# Nanobody variants against a bacterial DUF6980 protein

The target was a bacterial DUF6980 domain-containing protein, possibly a single domain of it.

Target sequence: MAFSLVLTDEPSYVKEHCCAEMSEQVNMAFSGAESPLLGSTDKRIYWSPVFNEYGLICQPSAEILQIRHCPFCGSRLPESRRDEWFERLEKEGWKIWGDPIPSELLSHDWK

Its site combined helices bearing aromatic and charged side chains, a neighbouring patch of strands, and a tryptophan-rich loop.

Starting nanobody (VHH) sequence: QLQLQESGPGLVKPSETLSLTCTVSGGPVDTSRDVSGWIRQPPGKGLEWIGHIPHRGKTKYNPSLENRVTISVDTSKNQFSLKLSSVTAADTAVYYCARSHFRMNPRLAKVYRGQGTLVTVSS

Co-folded model of the target and the binder:
């Protein structure tokens, strides 16, 4: 499955990124790989629509090192929504083990 | 690669404190991206959530247990622990530790689980 790194099933979702170089990086598709985060040598930045986070793709672990400024244009990137997202998850009564993530929290417009 | 292993006494006397430790191996503990917790399954019954430590904020507990339960983390040892005080026979169960690792894409979150350990509360 091609992994576009846009977590959305909404055809009208639109986001401006801070510059053309950032947009190229975050929109780059993986090719020839079974794991989207491990398979592209050219893709270095992942954008999370749910958390609105930008991060460097770390090899070989495929962990994401969050960045606060764009490495291309220097602009300050938006604040992560991760803390708010977890607060919402806890309000929904999510419990570790077996509970699926509520589907509204998997969309970029969950807030 | 990431593995969880429960350890602790399999037999606990009534009124005493049940104490279990979950050791995480094969990867670092990262509390900023992880939720760690405990569940149990009494004999012949379904799974019962005990509590978990969320990404940020206070530990959450099952309301039926919250006055007797403490969950803690030791990141230097890659461990988290369960203490359940004043146990009775009703606390006899298989206890499991679990860990959910949230990456930047929550659709790709992974849940890791220990094999479980039976704790019997008996005189």
């Amino acid at each position: 499955m091609a992994f576009s790194l846009v977590l959305t099933d909404e055809p009208s979702y639109v986001k401006e990124h801070c510059c053309a170089e950032m947009s190229e990086q975050v929109n780059m598709a993986f090719s020839g790989a079974e794991s989207p985060l491990l398979g592209s040598t050219d893709k270095r930045i992942y954008w999370s629509p749910v958390f609105n986070e930008y991060g460097l793709i770390c090899q070989p672990s495929a962990e994401i090192l969050q960045i606060r400024h764009c490495p291309f244009c220097g602009s300050r990137l938006p604040e992560s929504r991760r803390d708010e997202w977890f607060e919402r998850l806890e309000k929904e009564g999510w419990k570790i083990w077996g509970d699926p993530i509520p589907s509204e929290l998997l969309s970029h417009d969950w807030k | 690669q990431l593995q969880l292993q429960e350890s602790g006494p399999g037999l606990v006397k009534p009124s005493e404190t049940l104490s279990l430790t979950c050791t995480v191996s094969g990867g670092p503990v990262d509390t900023s991206r992880d939720v760690s917790g405990w569940i149990r399954q009494p004999p012949g019954k379904g799974l019962e959530w005990i509590g978990h430590i969320p990404h940020r904020g206070k530990t959450k507990y099952n309301p039926s247990l919250e006055n007797r339960v403490t969950i803690s983390v030791d990141t230097s040892k890659n461990q988290f622990s369960l203490k359940l005080s004043s146990v009775t026979a009703a606390d006899t169960a298989v206890y499991y530790c679990a860990r959910s690792h949230f990456r930047m894409n929550p659709r790709l979150a992974k849940v890791y689980r220990g094999q479980g350990t039976l704790v019997t509360v008996s005189s």

All structures were predictions, and each binding outcome was calculated from the modelled interface rather than measured. Numbering runs sequentially along each chain, without an antibody scheme. Each step made one nanobody edit to the template, meaning the best design up to that point.

## Step 1: Phe102 to Met

In CDR3, Phe102 lay among the target's Trp85, Phe86, Trp94 and Ile101. With methionine there, the design ranked far worse than the template. It could not be placed confidently on the target, suggesting that a flexible hydrophobic chain was a poor substitute for a flat ring in this aromatic pocket.

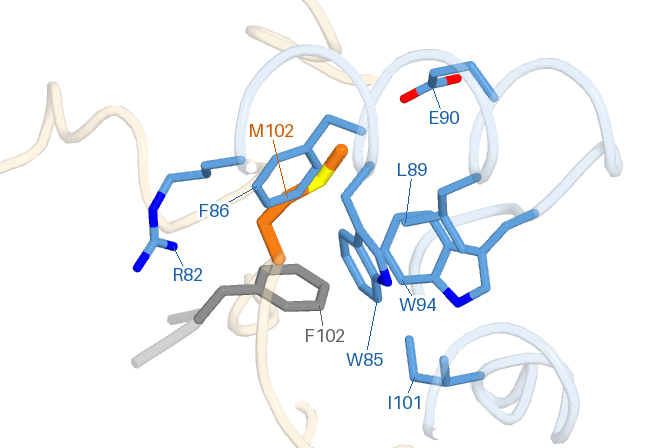
Phe102 (gray) to Met (orange), overlaid on the template's pose, with target residues including Trp85, Phe86 and Trp94 in blue. Here and below, any dashes link polar atoms that lie close in one sampled model; some don't hold up in repeat predictions, and the text doesn't count them.

## Step 2: Asp34 to Asn

Asp34 in CDR1 had no consistent target contact. Its neutral counterpart, asparagine, scored level with the template and was not kept. Asn34 found no partner either, so the charge probably mattered little, although the binder's Phe102 gained contact with target Leu89.

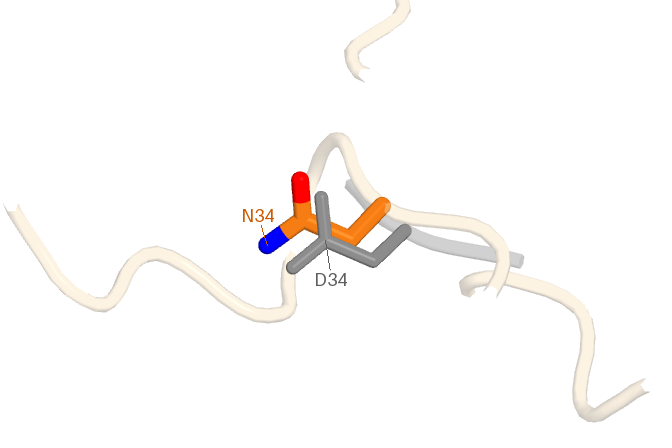
Asp34 to Asn, with no target residue near enough to draw.

## Step 3: His52 to Phe

His52 in CDR2 hydrogen-bonded to the target's Glu90 and rested against Trp94, Lys95 and Ile96. The phenylalanine variant was predicted to bind worse. Its placement was uncertain, but a ring without nitrogen cannot supply that hydrogen bond, which may explain the loss.

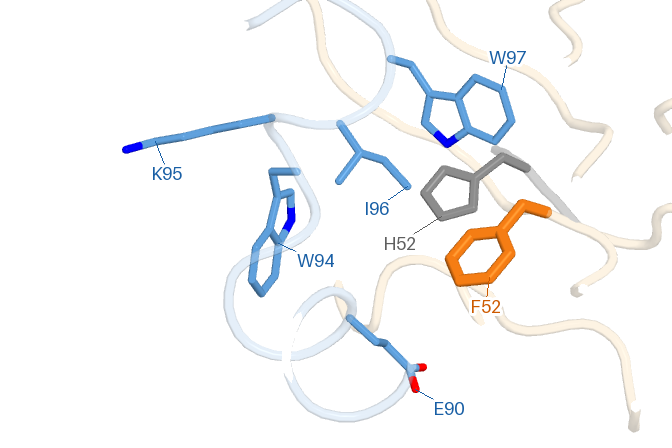
His52 to Phe, beside target Glu90, Trp94, Lys95 and Ile96.

## Step 4: Pro106 to Phe

Pro106 in CDR3 nestled against the target's Val50, Phe51, Trp85 and Leu106. The calculation strongly disfavored phenylalanine here. No reliable arrangement of the complex emerged; the larger ring may have been too bulky, or the loop may have needed proline's rigidity.

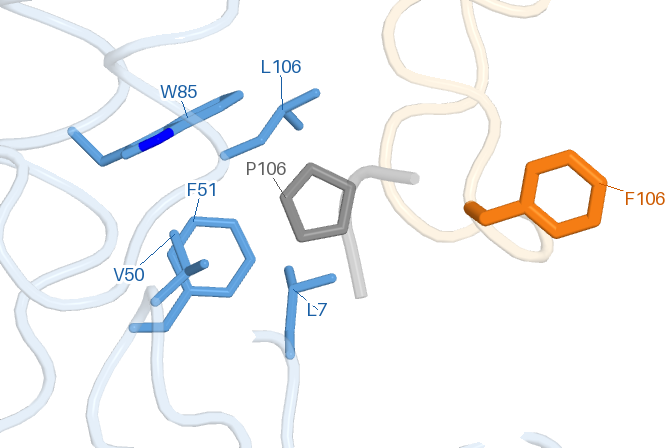
Pro106 to Phe, overlaid on the template's pose, near target Val50, Phe51, Trp85 and Leu106.

## Step 5: Val35 to Ile

Val35 in CDR1 touched the target's Trp94 and Ile96. Isoleucine ranked about the same, leaving the template unchanged. It also reached target Phe86, but among other shifts the binder's His52 lost contact with target Trp94 and Lys95, so gains and losses may have cancelled.

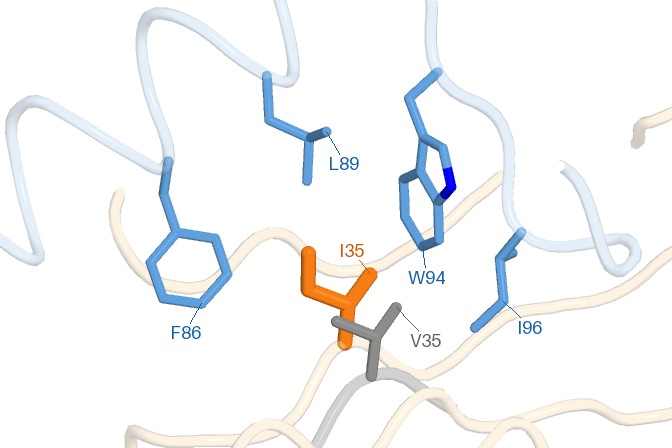
Val35 to Ile, with target Phe86, Leu89, Trp94 and Ile96.

## Step 6: Ser100 to Val

Ser100 in CDR3 sat against the target's Ile96. Valine scored above the template and was carried forward. It touched target Trp94 as well as Ile96, while the binder's Phe102 reached target Leu89. A branched nonpolar group probably suited this hydrophobic surface better than a hydroxyl.

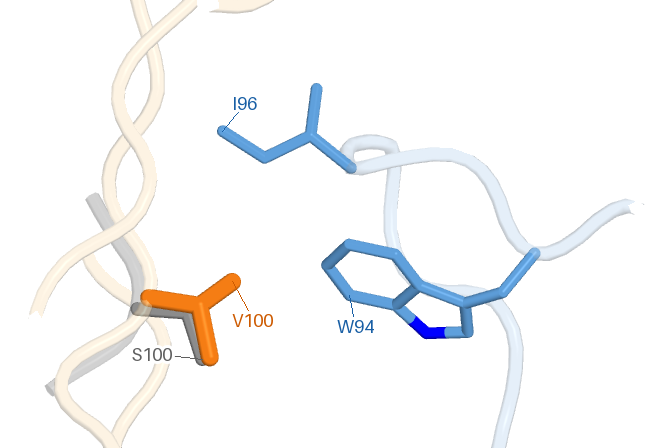
Ser100 to Val, next to target Trp94 and Ile96.

## Step 7: Phe102 to Gln

Phe102 now contacted the target's Trp85, Phe86, Leu89, Trp94 and Ile101, and its backbone hydrogen-bonded to target Arg82. The predicted effect of glutamine was strongly negative. The model gave no trustworthy placement, consistent with the cost of burying a polar amide among nonpolar side chains.

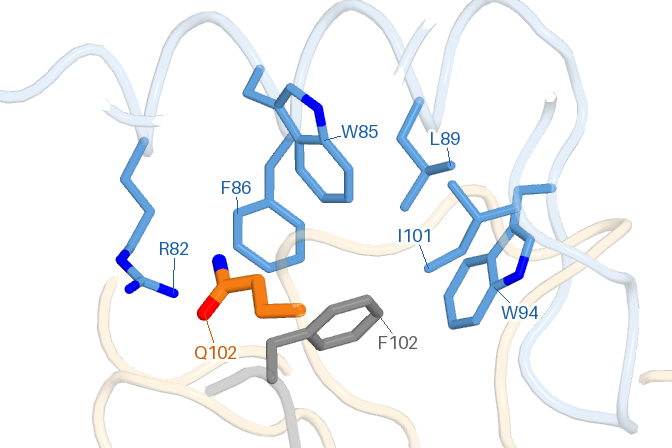
Phe102 to Gln, overlaid on the template's pose, among target Trp85, Phe86, Leu89 and Trp94.

## Step 8: Arg33 to Gly

Arg33 in CDR1 lay against the target's Arg82, bringing like charges together. Glycine made no appreciable difference to the ranking and was not adopted. It only grazed target Arg82 and Phe86. Any relief from repulsion may have been offset by lost packing.

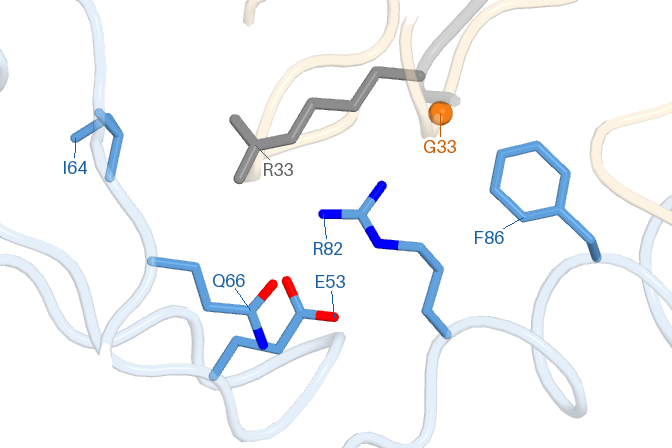
Arg33 to Gly, with target Ile64, Gln66, Arg82 and Phe86.

## Step 9: Phe102 to Tyr

This edit added a hydroxyl to the ring enclosed by the target's Trp85, Phe86, Leu89, Trp94 and Ile101. The variant scored far below the template. Its position on the target was unresolved, but the pocket seemingly lacked room or a polar partner for the hydroxyl. Aromatic character alone was not enough.

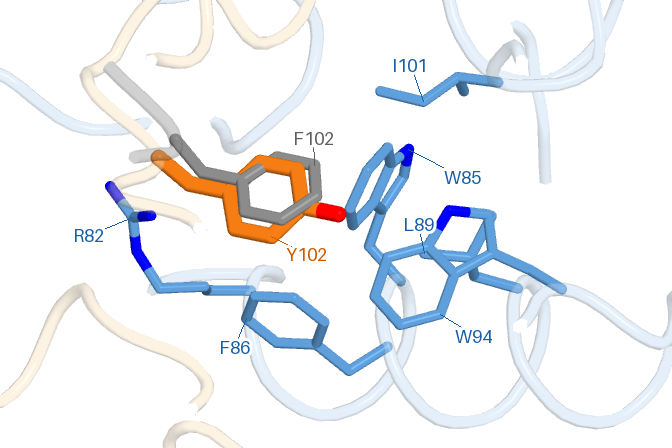
Phe102 to Tyr, among target Trp85, Phe86, Leu89, Trp94 and Ile101.

## Step 10: Arg33 to Glu

Glutamate reversed the charge of Arg33, which adjoined the target's Arg82. Predicted binding was essentially unchanged, and arginine stayed. Glu33 formed no salt bridge or other lasting target contact. Together with the glycine result, this suggested that the position contributed little.

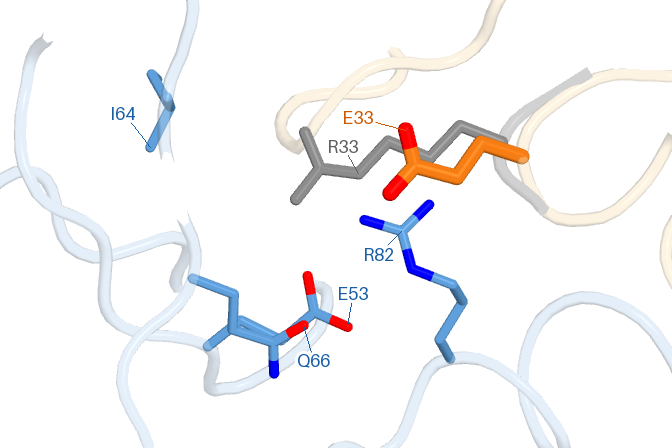
Arg33 to Glu, near target Glu53, Ile64, Gln66 and Arg82.

## Step 11: Met104 to Leu

Met104 in CDR3 stretched across the target's strands, touching Tyr46, Glu53, Tyr54, Gly55, Ile64 and Gln66, with a backbone hydrogen bond to Ser48. Leucine ranked worse. It kept that bond but lost target Tyr54, Gly55 and Gln66, probably because its shorter, branched chain could not reach as deeply.

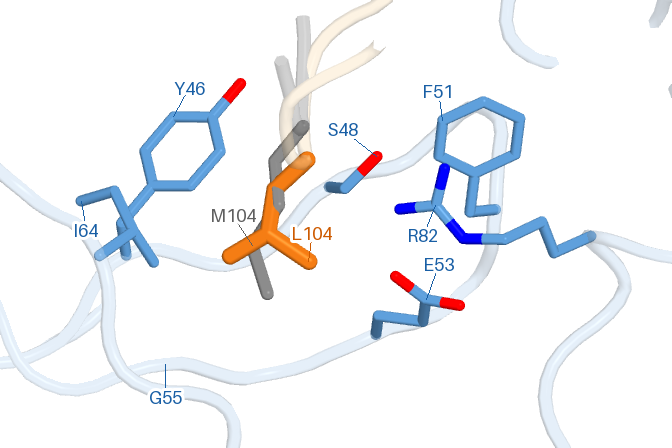
Met104 to Leu, against target Tyr46, Ser48, Glu53, Gly55 and Ile64.

## Step 12: Asn105 to Phe

Asn105 in CDR3 hydrogen-bonded to the target's Asp9. Phenylalanine was disfavored by the calculation. The ring met target Glu10, Tyr46, Ser48 and Pro49, but the hydrogen bond disappeared, and the binder's Phe102 and Met104 lost target Leu89 and Gln66, respectively. The added bulk may have unsettled these neighbours.

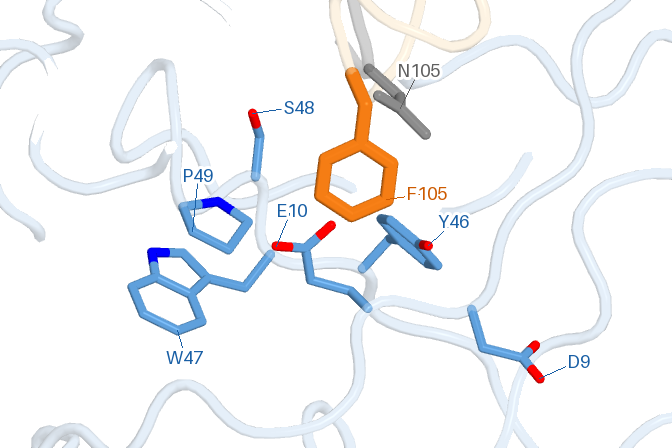
Asn105 to Phe, with target Asp9, Glu10, Tyr46, Ser48 and Pro49.

## Step 13: Leu108 to Ile

Leu108 in CDR3 made no persistent contact with the target. Its isomer isoleucine scored on a par with the template and was set aside. Ile108 was also unengaged, which probably explained the indifference to branching despite small contact shifts elsewhere.

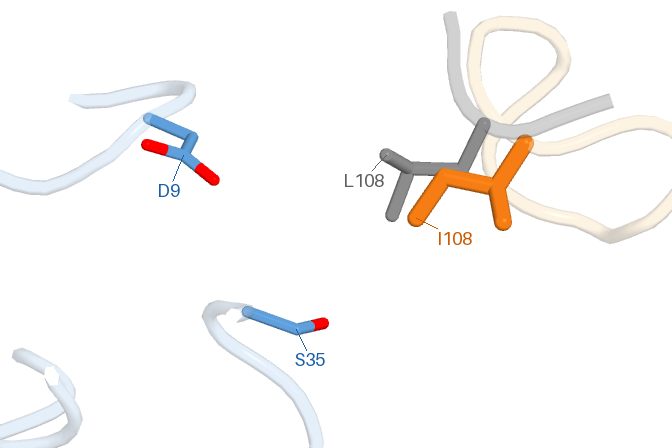
Leu108 to Ile, with target Asp9 and Ser35.

## Step 14: Pro54 to Arg

Pro54 in CDR2 only brushed the target's Glu90. The arginine variant was predicted to bind better and became the template. Arg54 formed salt bridges with target Asp83 and Glu90 and lay along Phe86. The binder's Lys58 also replaced its Arg56 as a partner for Asp83. A long, positive side chain likely suited this helix face, where acidic groups flanked an aromatic ring.

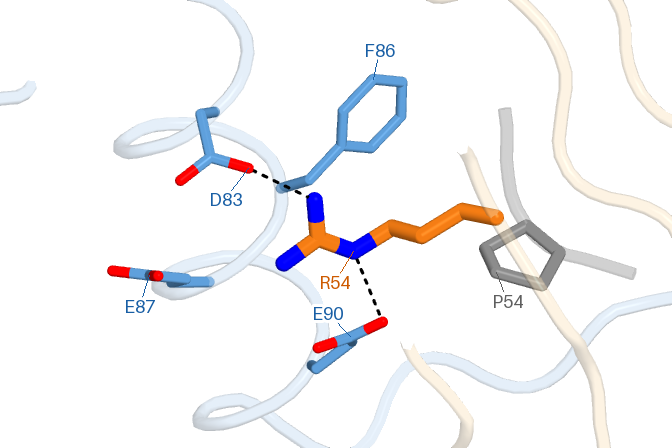
Pro54 to Arg, facing target Asp83, Phe86, Glu87 and Glu90.

## Step 15: Arg107 to Gly

Arg107 in CDR3 leaned on the target's Leu106 and hydrogen-bonded to its backbone. The predicted effect of glycine was neutral, so the template kept arginine. Only a glancing contact with Leu106 remained, implying that the lost interactions had been worth little.

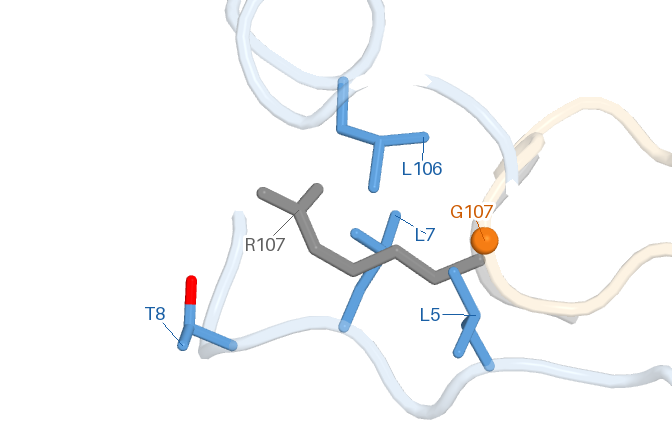
Arg107 to Gly, near target Leu5, Leu7, Thr8 and Leu106.

## Step 16: Ser36 to Trp

Ser36 in CDR1 made marginal contact with the target's Ile96. Tryptophan ranked alongside the template and was not retained. It too scarcely reached Ile96, although the binder's Val111 gained contact with target Trp97. The extra bulk probably pointed away from the interface.

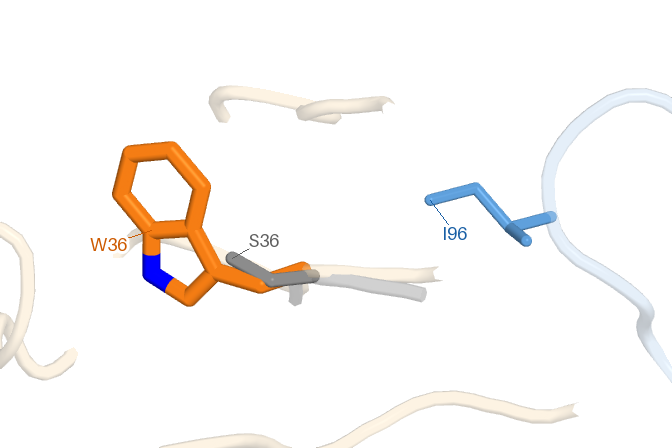
Ser36 to Trp, with target Ile96.

## Step 17: Val35 to Leu

In this template, Val35 touched the target's Phe86 and Trp94. Leucine scored about the same, and valine remained. Leu35 met the same partners; as with isoleucine, the position appeared to tolerate a slightly larger aliphatic group without benefiting from it.

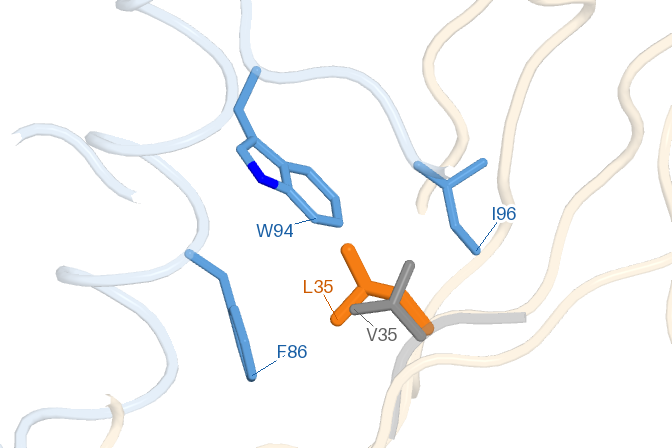
Val35 to Leu, beside target Phe86, Trp94 and Ile96.

## Step 18: Arg103 to Pro

Arg103 in CDR3 only skimmed the target's Phe51 and Arg82. The calculation favored proline, which entered the template. The contacts were unchanged and did not explain the gain. Proline may have stiffened the loop between the binder's Phe102 and Met104, or removing a positive charge near target Arg82 may have helped.

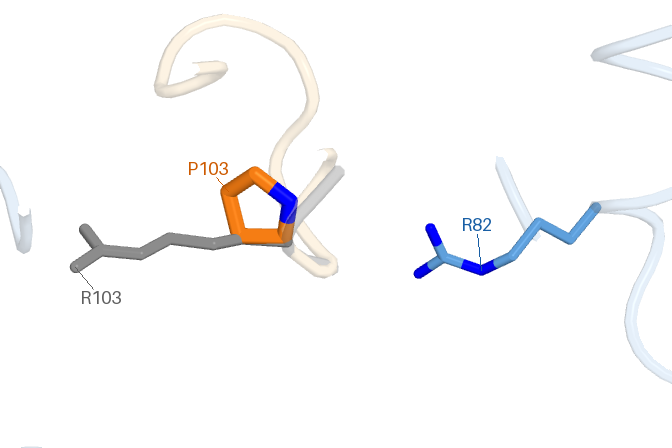
Arg103 to Pro, near target Arg82.

## Step 19: Pro106 to Gln

Pro106 still sat among the target's Val50, Phe51, Trp85 and Leu106. With glutamine, the design scored below the template. Gln106 kept those partners and even added a hydrogen bond to the backbone of target Leu106. Since phenylalanine had also ranked worse, proline's compact shape or backbone restraint was probably what mattered.

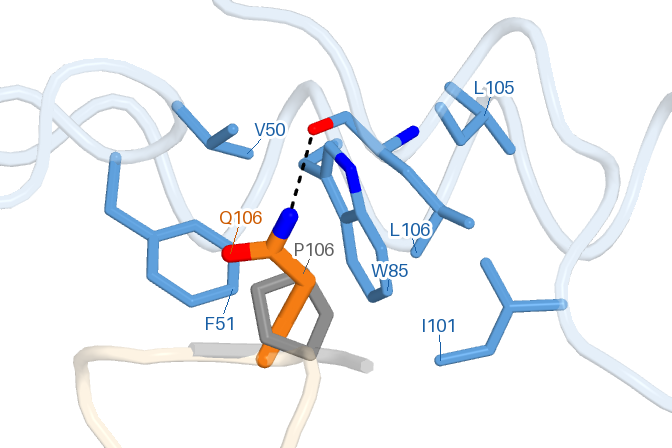
Pro106 to Gln, among target Val50, Phe51, Trp85 and Leu106.

## The final design

The best design combined Ser100 to Val, Pro54 to Arg and Arg103 to Pro. It ranked far better than the starting nanobody, and its interface was predicted with confidence.

Final sequence: QLQLQESGPGLVKPSETLSLTCTVSGGPVDTSRDVSGWIRQPPGKGLEWIGHIRHRGKTKYNPSLENRVTISVDTSKNQFSLKLSSVTAADTAVYYCARVHFPMNPRLAKVYRGQGTLVTVSS

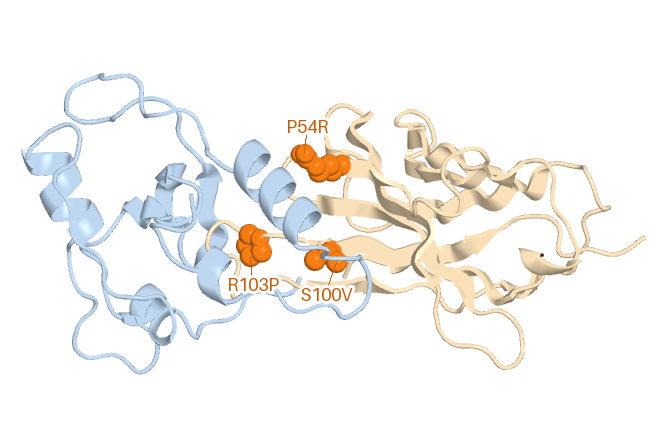
The final complex, with the target pale blue, the binder pale orange, and its Arg54, Val100 and Pro103 side chains as orange spheres.

## What this target wants from a binder

The predictions favored a closely fitted hydrophobic CDR3: Phe102 in the target's aromatic pocket, the long, unbranched Met104 across its strands, and the compact Pro106 against its Val50, Phe51, Trp85 and Leu106. Valine was preferred to serine at binder position 100, and proline to arginine at 103, perhaps for loop shape.

In CDR2, they favored polar partners for the target's acidic helix face, with Arg54 bridging target Asp83 and Glu90, and His52 hydrogen-bonding to the latter. Binder framework residues, including Ile39, Leu47, Tyr96 and Arg113, surrounded target Trp97, although no edit tested them.

The calculations argued most strongly against replacing the binder's Phe102, even with tyrosine, or putting a bulky ring at 106. They also disfavored phenylalanine at 52 or 105, leucine at 104 and glutamine at 106, while the edits tried at 33 to 36, 107 and 108 made little difference. Extra contacts alone did not ensure better predicted binding; matching the local shape and charge appeared to matter more.